# Reviewing an antibody Fv against a BON domain-containing protein

The target is a BON domain-containing protein from the Terrabacteria group. The site lies mostly on beta strands, where small polar and hydrophobic side chains mix with charged ones.

Target sequence: MNGTQHSIYSIRLEGHLDQSWSEWLGGMTITSKENGETLITGVVVDQAALHGLLARIRDLNLRLISIIREGEMGENE

Starting Fv: VH: EVQLVQSGAEVKKPGSSVKVSCKASGYTFTSYNMNWVRQAPGQGLEWMGEILLRFDRAFYAQKFQGRVTITADKSTSTAYMELSSLRSEDTAVYYCARTRDPYSGSAGMAYWGQGTTVTVSS VL: DIQMTQSPSSLSASVGDRVTITCRISENAYDYLAWYQQKPGKAPKLLIYAADNLEDGVPSRFSGSGSGTDFTLTISSLQPEDFATYYCQHVLQKPTTFGQGTKLEIK

The predicted pose of the binder on its target:
Amino acid sequence: MNGTQHSIYSIRLEGHLDQSWSEWLGGMTITSKENGETLITGVVVDQAALHGLLARIRDLNLRLISIIREGEMGENE
Amino acid sequence: EVQLVQSGAEVKKPGSSVKVSCKASGYTFTSYNMNWVRQAPGQGLEWMGEILLRFDRAFYAQKFQGRVTITADKSTSTAYMELSSLRSEDTAVYYCARTRDPYSGSAGMAYWGQGTTVTVSS
Amino acid sequence: DIQMTQSPSSLSASVGDRVTITCRISENAYDYLAWYQQKPGKAPKLLIYAADNLEDGVPSRFSGSGSGTDFTLTISSLQPEDFATYYCQHVLQKPTTFGQGTKLEIK
Repeated sequence: MNGTQHSIYSIRLEGHLDQSWSEWLGGMTITSKENGETLITGVVVDQAALHGLLARIRDLNLRLISIIREGEMGENE
Repeated sequence: EVQLVQSGAEVKKPGSSVKVSCKASGYTFTSYNMNWVRQAPGQGLEWMGEILLRFDRAFYAQKFQGRVTITADKSTSTAYMELSSLRSEDTAVYYCARTRDPYSGSAGMAYWGQGTTVTVSS
Repeated sequence: DIQMTQSPSSLSASVGDRVTITCRISENAYDYLAWYQQKPGKAPKLLIYAADNLEDGVPSRFSGSGSGTDFTLTISSLQPEDFATYYCQHVLQKPTTFGQGTKLEIK
């Protein structure tokens, strides 16, 4: 089925989340920022995976500030 | 200290190509995105594109699609911007600029190279 | 395409004045807006990220405000070194774009 669209997402959370949570969050990269936010960045394979990721973030009880799609991964190669 | 050092000024004829380099130091090169921004004489800033080094993925402004190629050599921590089919309107200062945040452009560009002047004249 | 308009295009002010520069964006950019200062012959310098976060090393007289489509850069007490051109940039999506710039001249 050709409904899969790998995209790079950046998610901003209020508060601190250390890198040990990376596997829980599907291997996403976790960066603590100086302004008290946490930035979560990585590839998400489809919309279902995105919603699953967001549900896991909710379960951590950290406030979601925003999410943006940085762009699609390159097709072919 | 984060430093971005660009290659020297270039004078080019219309129809040729230019490749500007940007040598990065003072940080983990692959953890941040590199942008290319140009500024024609007396004009404002114009975004050309961005390479997301973590993901080996480049994105371009539509105006430059097909004429610009942004690449990097991770072994030398050097980013490149190549602009082809040059015209007189491409006369500008070209900047490389590193994102503030790792892996994301959402906080803009905190570190800039010194700029490379490219003059396209017949 | 996302359109960006800065106001004013230029202005003159005196040392000590409060200066306000605005940036309007044709789509909701939430807080994905950055401000830059550029002095003649120099690369731009990041002042504000995410609409209202002051970049390290930037004097506290600079502040950003706004969200959505209307954003403001304020200099609370203008200093001689603030003579420059100021740019906003949306970073909502790629392609990202800059405003046309605001040239600030000190009387």

HC and LC mark the binder's heavy and light chains, each numbered sequentially. All structures and changes in binding here come from computation, not measurement. Each variant is built on, and compared with, the best design so far.

## HC p.Asp101Ser

Predicted affinity following HC p.Asp101Ser turns out far lower. In CDR-H3, the aspartate forms a salt bridge with target Lys33 and rests against Lys33 and Leu39. The serine variant cannot be placed reliably on the target. A shorter, neutral side chain cannot supply that charge pair, which probably explains the loss. Aspartate stays.

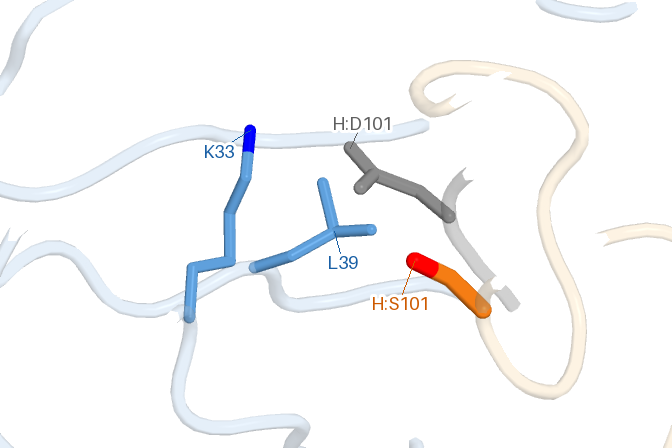
HC p.Asp101Ser beside target Lys33 and Leu39, with the old side chain in gray, the new one in orange and target residues in blue. Each close-up shows one of several predicted models, with close polar atoms joined by dashes; the discussion ignores those that don't recur across predictions.

## HC p.Tyr103Asn / LC p.Ala50Trp / LC p.Asn53Lys

Checked in silico, HC p.Tyr103Asn / LC p.Ala50Trp / LC p.Asn53Lys looks like an upgrade. In CDR-H3, asparagine trades tyrosine's packing on target Thr29 and Thr41 for a hydrogen bond to Thr29. In CDR-L2, where alanine only grazes target Arg12, tryptophan spreads across Arg12, Lys33, Glu37 and Leu39. LC Lys53 leans on target Asn35 in place of a hydrogen bond, and CDR-H2 packing also shifts.

The broad indole is a plausible source of the gain, but no replacement is isolated here. All three carry forward.

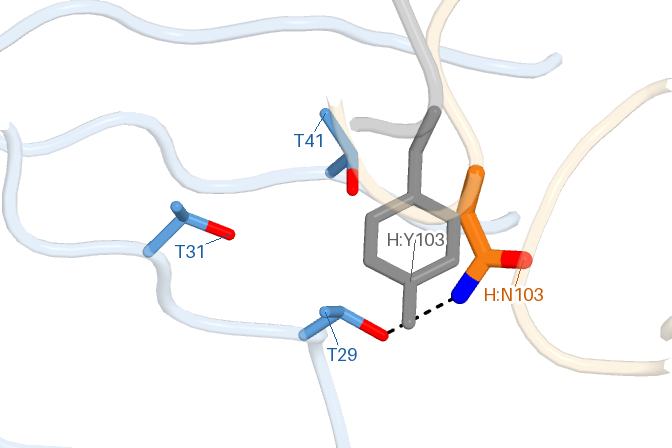
HC p.Tyr103Asn with target Thr29, Thr31 and Thr41.

## LC p.Trp50Arg

The sequence containing LC p.Trp50Arg is predicted to bind far more loosely, and yields no dependable complex. Arginine would replace the broad ring with a positive charge beside target Arg12 and Lys33, so both poorer packing and repulsion may contribute. Tryptophan stays.

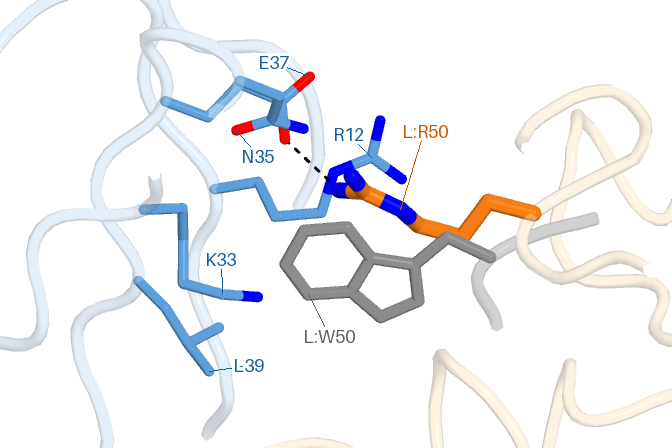
LC p.Trp50Arg with target Arg12, Lys33, Asn35, Glu37 and Leu39.

## HC p.Arg54Asn

HC p.Arg54Asn makes no real difference to predicted binding. The CDR-H2 arginine hydrogen-bonds to target Thr29 and the Gly27 backbone, whereas asparagine has no lasting contact. Those bonds may be worth little, or new packing by HC Phe55 on target Ile8 and Gly42 may compensate. The replacement is not kept.

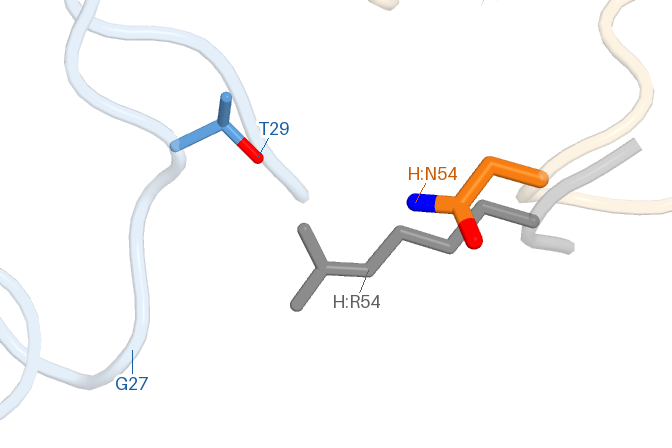
HC p.Arg54Asn with target Gly27 and Thr29.

## HC p.Arg100Thr

The modeled complex suggests that HC p.Arg100Thr greatly tightens binding. This CDR-H3 arginine pairs with target Glu34 in the starting design, but in the best design so far it lacks that bridge and sits near the positive target Lys33. Threonine hardly reaches Lys33, so the gain likely comes from relieving repulsion around the partner of HC Asp101. Threonine carries forward.

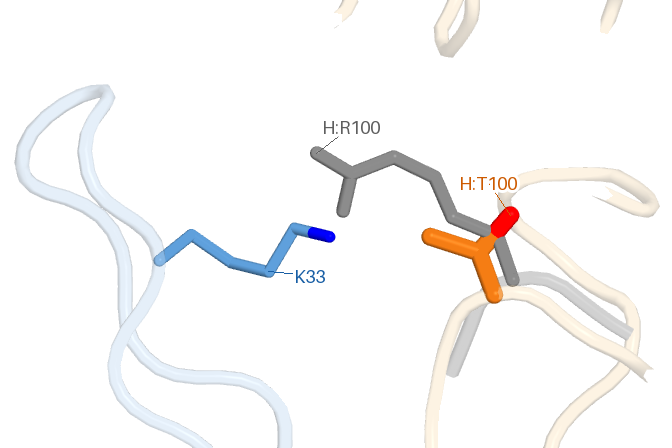
HC p.Arg100Thr with target Lys33.

## HC p.Arg57Ile

Computed affinity following HC p.Arg57Ile turns out lower. Both side chains lie against target Met73 from CDR-H2, but only arginine can donate a hydrogen bond to the Glu72 backbone. A new bond from the HC Pro102 backbone to target Thr41 apparently does not make up for it. Arginine stays.

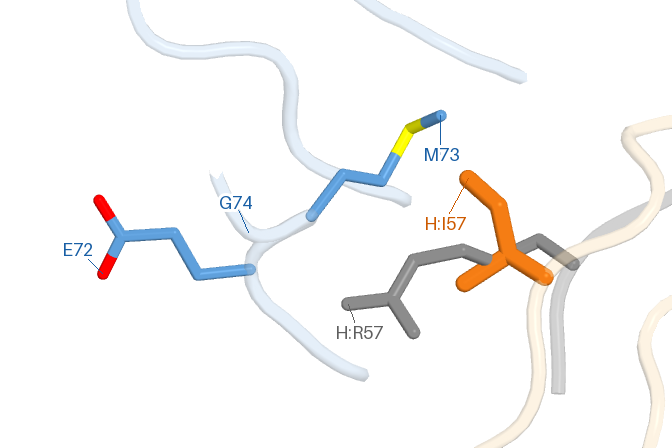
HC p.Arg57Ile with target Glu72, Met73 and Gly74.

## HC p.Phe55Trp

In silico, HC p.Phe55Trp looks like an improvement. In CDR-H2, tryptophan keeps phenylalanine's contacts with target Ile8, Val43 and Met73 and extends to Gly42. Glycine leaves the backbone accessible to a flat ring, and fuller coverage of this hydrophobic patch seems to outweigh the lost hydrogen bond from HC Arg54 to target Thr29. Tryptophan carries forward.

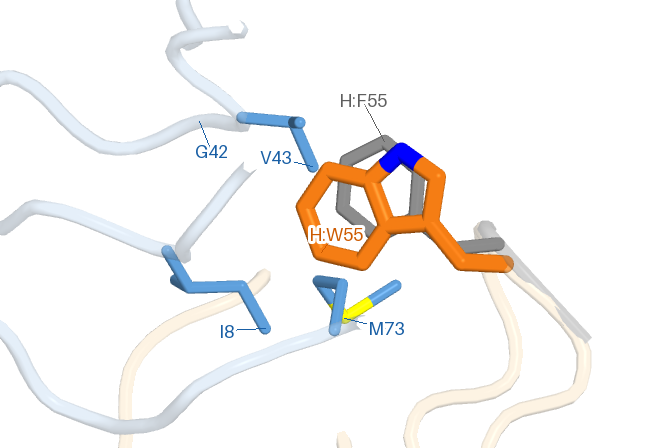
HC p.Phe55Trp with target Ile8, Gly42, Val43 and Met73.

## LC p.Tyr32Thr

The sequence containing LC p.Tyr32Thr is expected to bind much more loosely. The CDR-L1 tyrosine hydrogen-bonds to target Arg12 and Ser66 while lying against both and Ile68. Threonine retains only the Ile68 contact, presumably because its hydroxyl cannot reach as far. Elsewhere, LC Lys53 gains a salt bridge with target Glu37, but HC Arg57 loses its bond to target Glu72. Tyrosine stays.

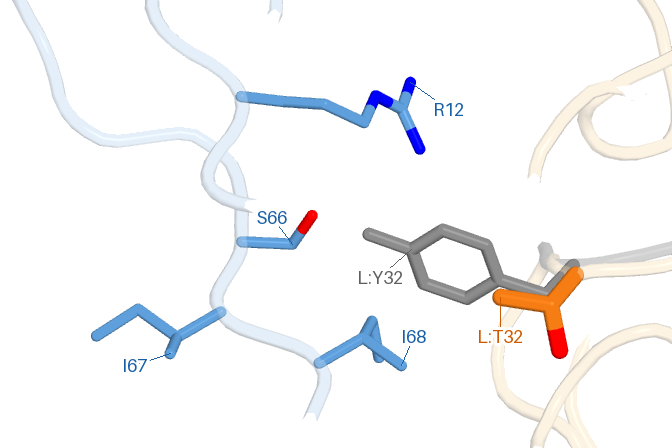
LC p.Tyr32Thr with target Arg12, Ser66, Ile67 and Ile68.

## HC p.Thr100Tyr / LC p.Tyr49Gln / LC p.Trp50Phe

HC p.Thr100Tyr / LC p.Tyr49Gln / LC p.Trp50Phe makes predicted binding far worse. The replaced residues, including framework LC Tyr49, all border target Lys33. The variant has no trustworthy binding geometry. Crowding from HC Tyr100 and reduced aromatic cover from the LC are both possible causes, but they cannot be separated. None is kept.

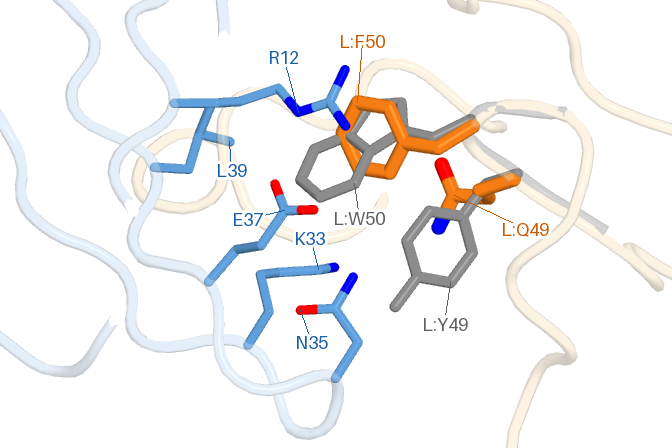
LC p.Tyr49Gln / LC p.Trp50Phe, laid onto the earlier design's pose, with target Arg12, Lys33, Asn35, Glu37 and Leu39.

## HC p.Asn103Asp

The modeled complex suggests that HC p.Asn103Asp leaves binding about the same. The similarly shaped aspartate preserves the hydrogen bond to target Thr29 and also touches Thr41. These neutral partners seem to tolerate a negative charge without rewarding it. Asparagine stays.

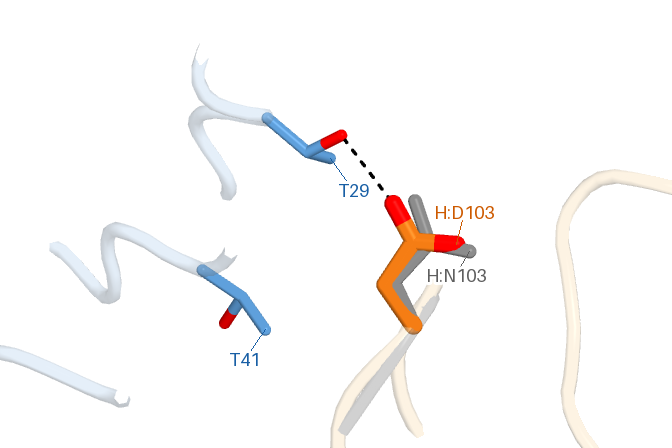
HC p.Asn103Asp with target Thr29 and Thr41.

## HC p.Arg57Met / LC p.Tyr32His / LC p.Lys53Asn

Predicted affinity after HC p.Arg57Met / LC p.Tyr32His / LC p.Lys53Asn is much lower. Methionine contacts target Ile8 and Met73 but gives up the Glu72 backbone bond. Histidine keeps target Ile68 while losing Arg12 and Ser66, and asparagine restores a hydrogen bond to target Asn35. The losses echo the single replacements at HC Arg57 and LC Tyr32, so both probably contribute. The variant is set aside.

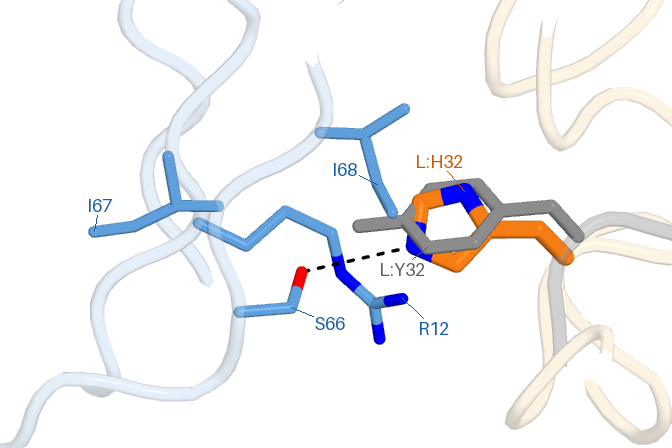
LC p.Tyr32His with target Arg12, Ser66, Ile67 and Ile68.

## HC p.Trp55Phe / LC p.Tyr32Asn / LC p.Trp50Ala

Checked in silico, HC p.Trp55Phe / LC p.Tyr32Asn / LC p.Trp50Ala looks like a major downgrade, and no convincing complex emerges. The variant shrinks the ring over target Ile8 and Val43 and removes the LC rings that flank target Arg12. Lost aromatic packing is the likely cause, though each replacement's share is unknown. None carries forward.

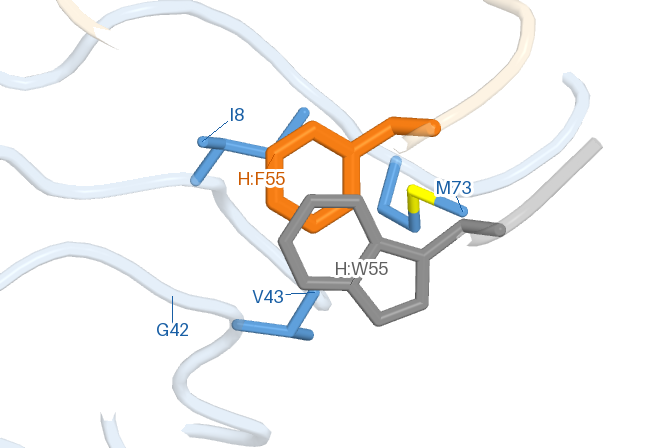
HC p.Trp55Phe with target Ile8, Gly42, Val43 and Met73.

## LC p.Lys53Tyr

The sequence containing LC p.Lys53Tyr is predicted to bind about as tightly as the best design so far. Tyrosine rests against target Asn35 just as lysine does, suggesting that this contact needs no positive charge and gains little from a ring. Lysine stays.

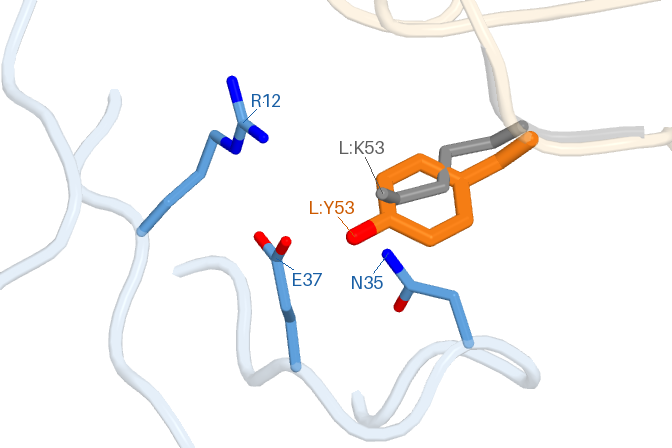
LC p.Lys53Tyr with target Arg12, Asn35 and Glu37.

## HC p.Pro102Ser / LC p.Trp50Ala / LC p.Gln93Leu

HC p.Pro102Ser / LC p.Trp50Ala / LC p.Gln93Leu makes computed binding much worse and leaves the Fv's placement uncertain. The proline lies against target Thr29 and Thr31 and may stiffen CDR-H3, while the CDR-L3 glutamine only brushes target Arg69 and Glu70. The drop is consistent with the other variants that remove LC Trp50, but the accompanying replacements may matter too. None is kept.

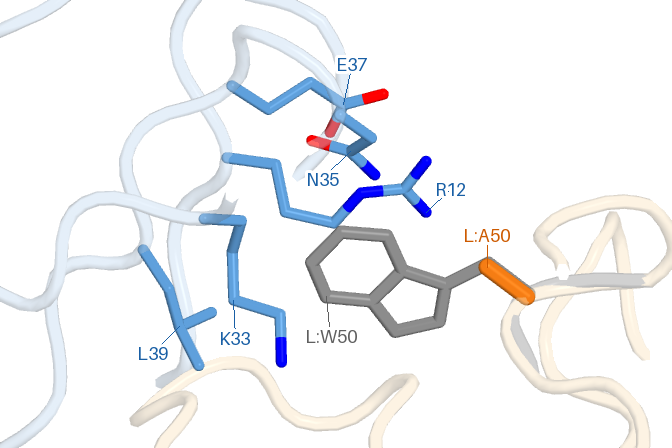
LC p.Trp50Ala, laid onto the earlier design's pose, with target Arg12, Lys33, Asn35, Glu37 and Leu39.

## LC p.Tyr32Arg / LC p.Lys53Gln / LC p.Leu92Phe

The modeled complex suggests that LC p.Tyr32Arg / LC p.Lys53Gln / LC p.Leu92Phe greatly loosens binding. Arginine hydrogen-bonds to target Ser10 and Ser66 and still touches Arg12 and Ile68, but puts a positive charge beside Arg12. HC Ser104 also loses its bond to target Ser10.

Glutamine hydrogen-bonds to target Asn35, and phenylalanine in CDR-L3 remains as marginal a contact as leucine. Repulsion from LC Arg32 is therefore a reasonable, though unisolated, explanation. The variant is set aside.

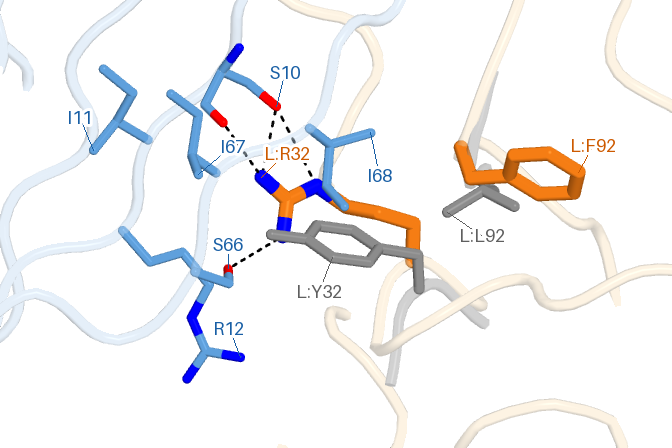
LC p.Tyr32Arg / LC p.Leu92Phe with target Ser10, Arg12, Ser66 and Ile68.

## The resulting design

The best design overall is HC p.Phe55Trp / HC p.Arg100Thr / HC p.Tyr103Asn / LC p.Ala50Trp / LC p.Asn53Lys. It is predicted to bind far better than the starting Fv, and its interface is modeled with confidence.

Its sequence: VH: EVQLVQSGAEVKKPGSSVKVSCKASGYTFTSYNMNWVRQAPGQGLEWMGEILLRWDRAFYAQKFQGRVTITADKSTSTAYMELSSLRSEDTAVYYCARTTDPNSGSAGMAYWGQGTTVTVSS VL: DIQMTQSPSSLSASVGDRVTITCRISENAYDYLAWYQQKPGKAPKLLIYWADKLEDGVPSRFSGSGSGTDFTLTISSLQPEDFATYYCQHVLQKPTTFGQGTKLEIK

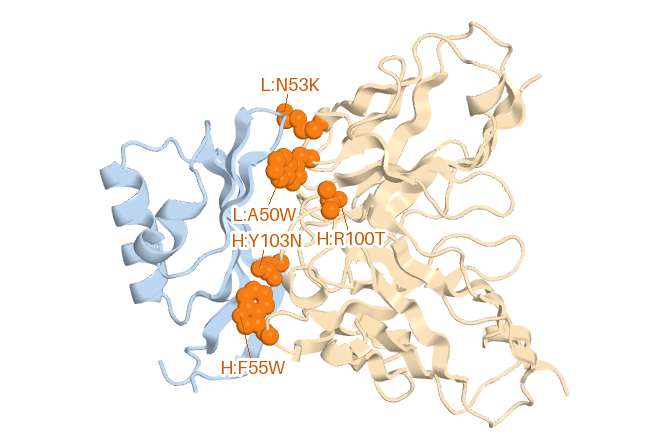
The whole complex, with the target in pale blue, the binder in pale orange and side chains that differ from the start as orange spheres.

## What this target wants from a binder

The predictions favor large aromatics across the strands: HC Trp55 over target Ile8, Gly42, Val43 and Met73; LC Trp50 over target Arg12, Lys33, Glu37 and Leu39; and LC Tyr32, which combines packing on target Ile68 with hydrogen bonds to Arg12 and Ser66.

They also favor an acid, HC Asp101, opposite target Lys33, with the small, neutral HC Thr100 nearby, and a long hydrogen-bond donor, HC Arg57, reaching the target's Glu72 backbone. Salt bridges from LC Asp31 to target Arg12 and from LC Lys94 to target Glu70 appear in both the starting and resulting models but are untested. There is more latitude at HC Arg54, HC Asn103 and LC Lys53, which accept asparagine, aspartate and tyrosine, respectively, with little predicted change.

The predictions argue against shrinking the key aromatics, neutralizing HC Asp101, swapping HC Arg57 for a purely hydrophobic residue, or placing positive charge close to target Arg12 or Lys33.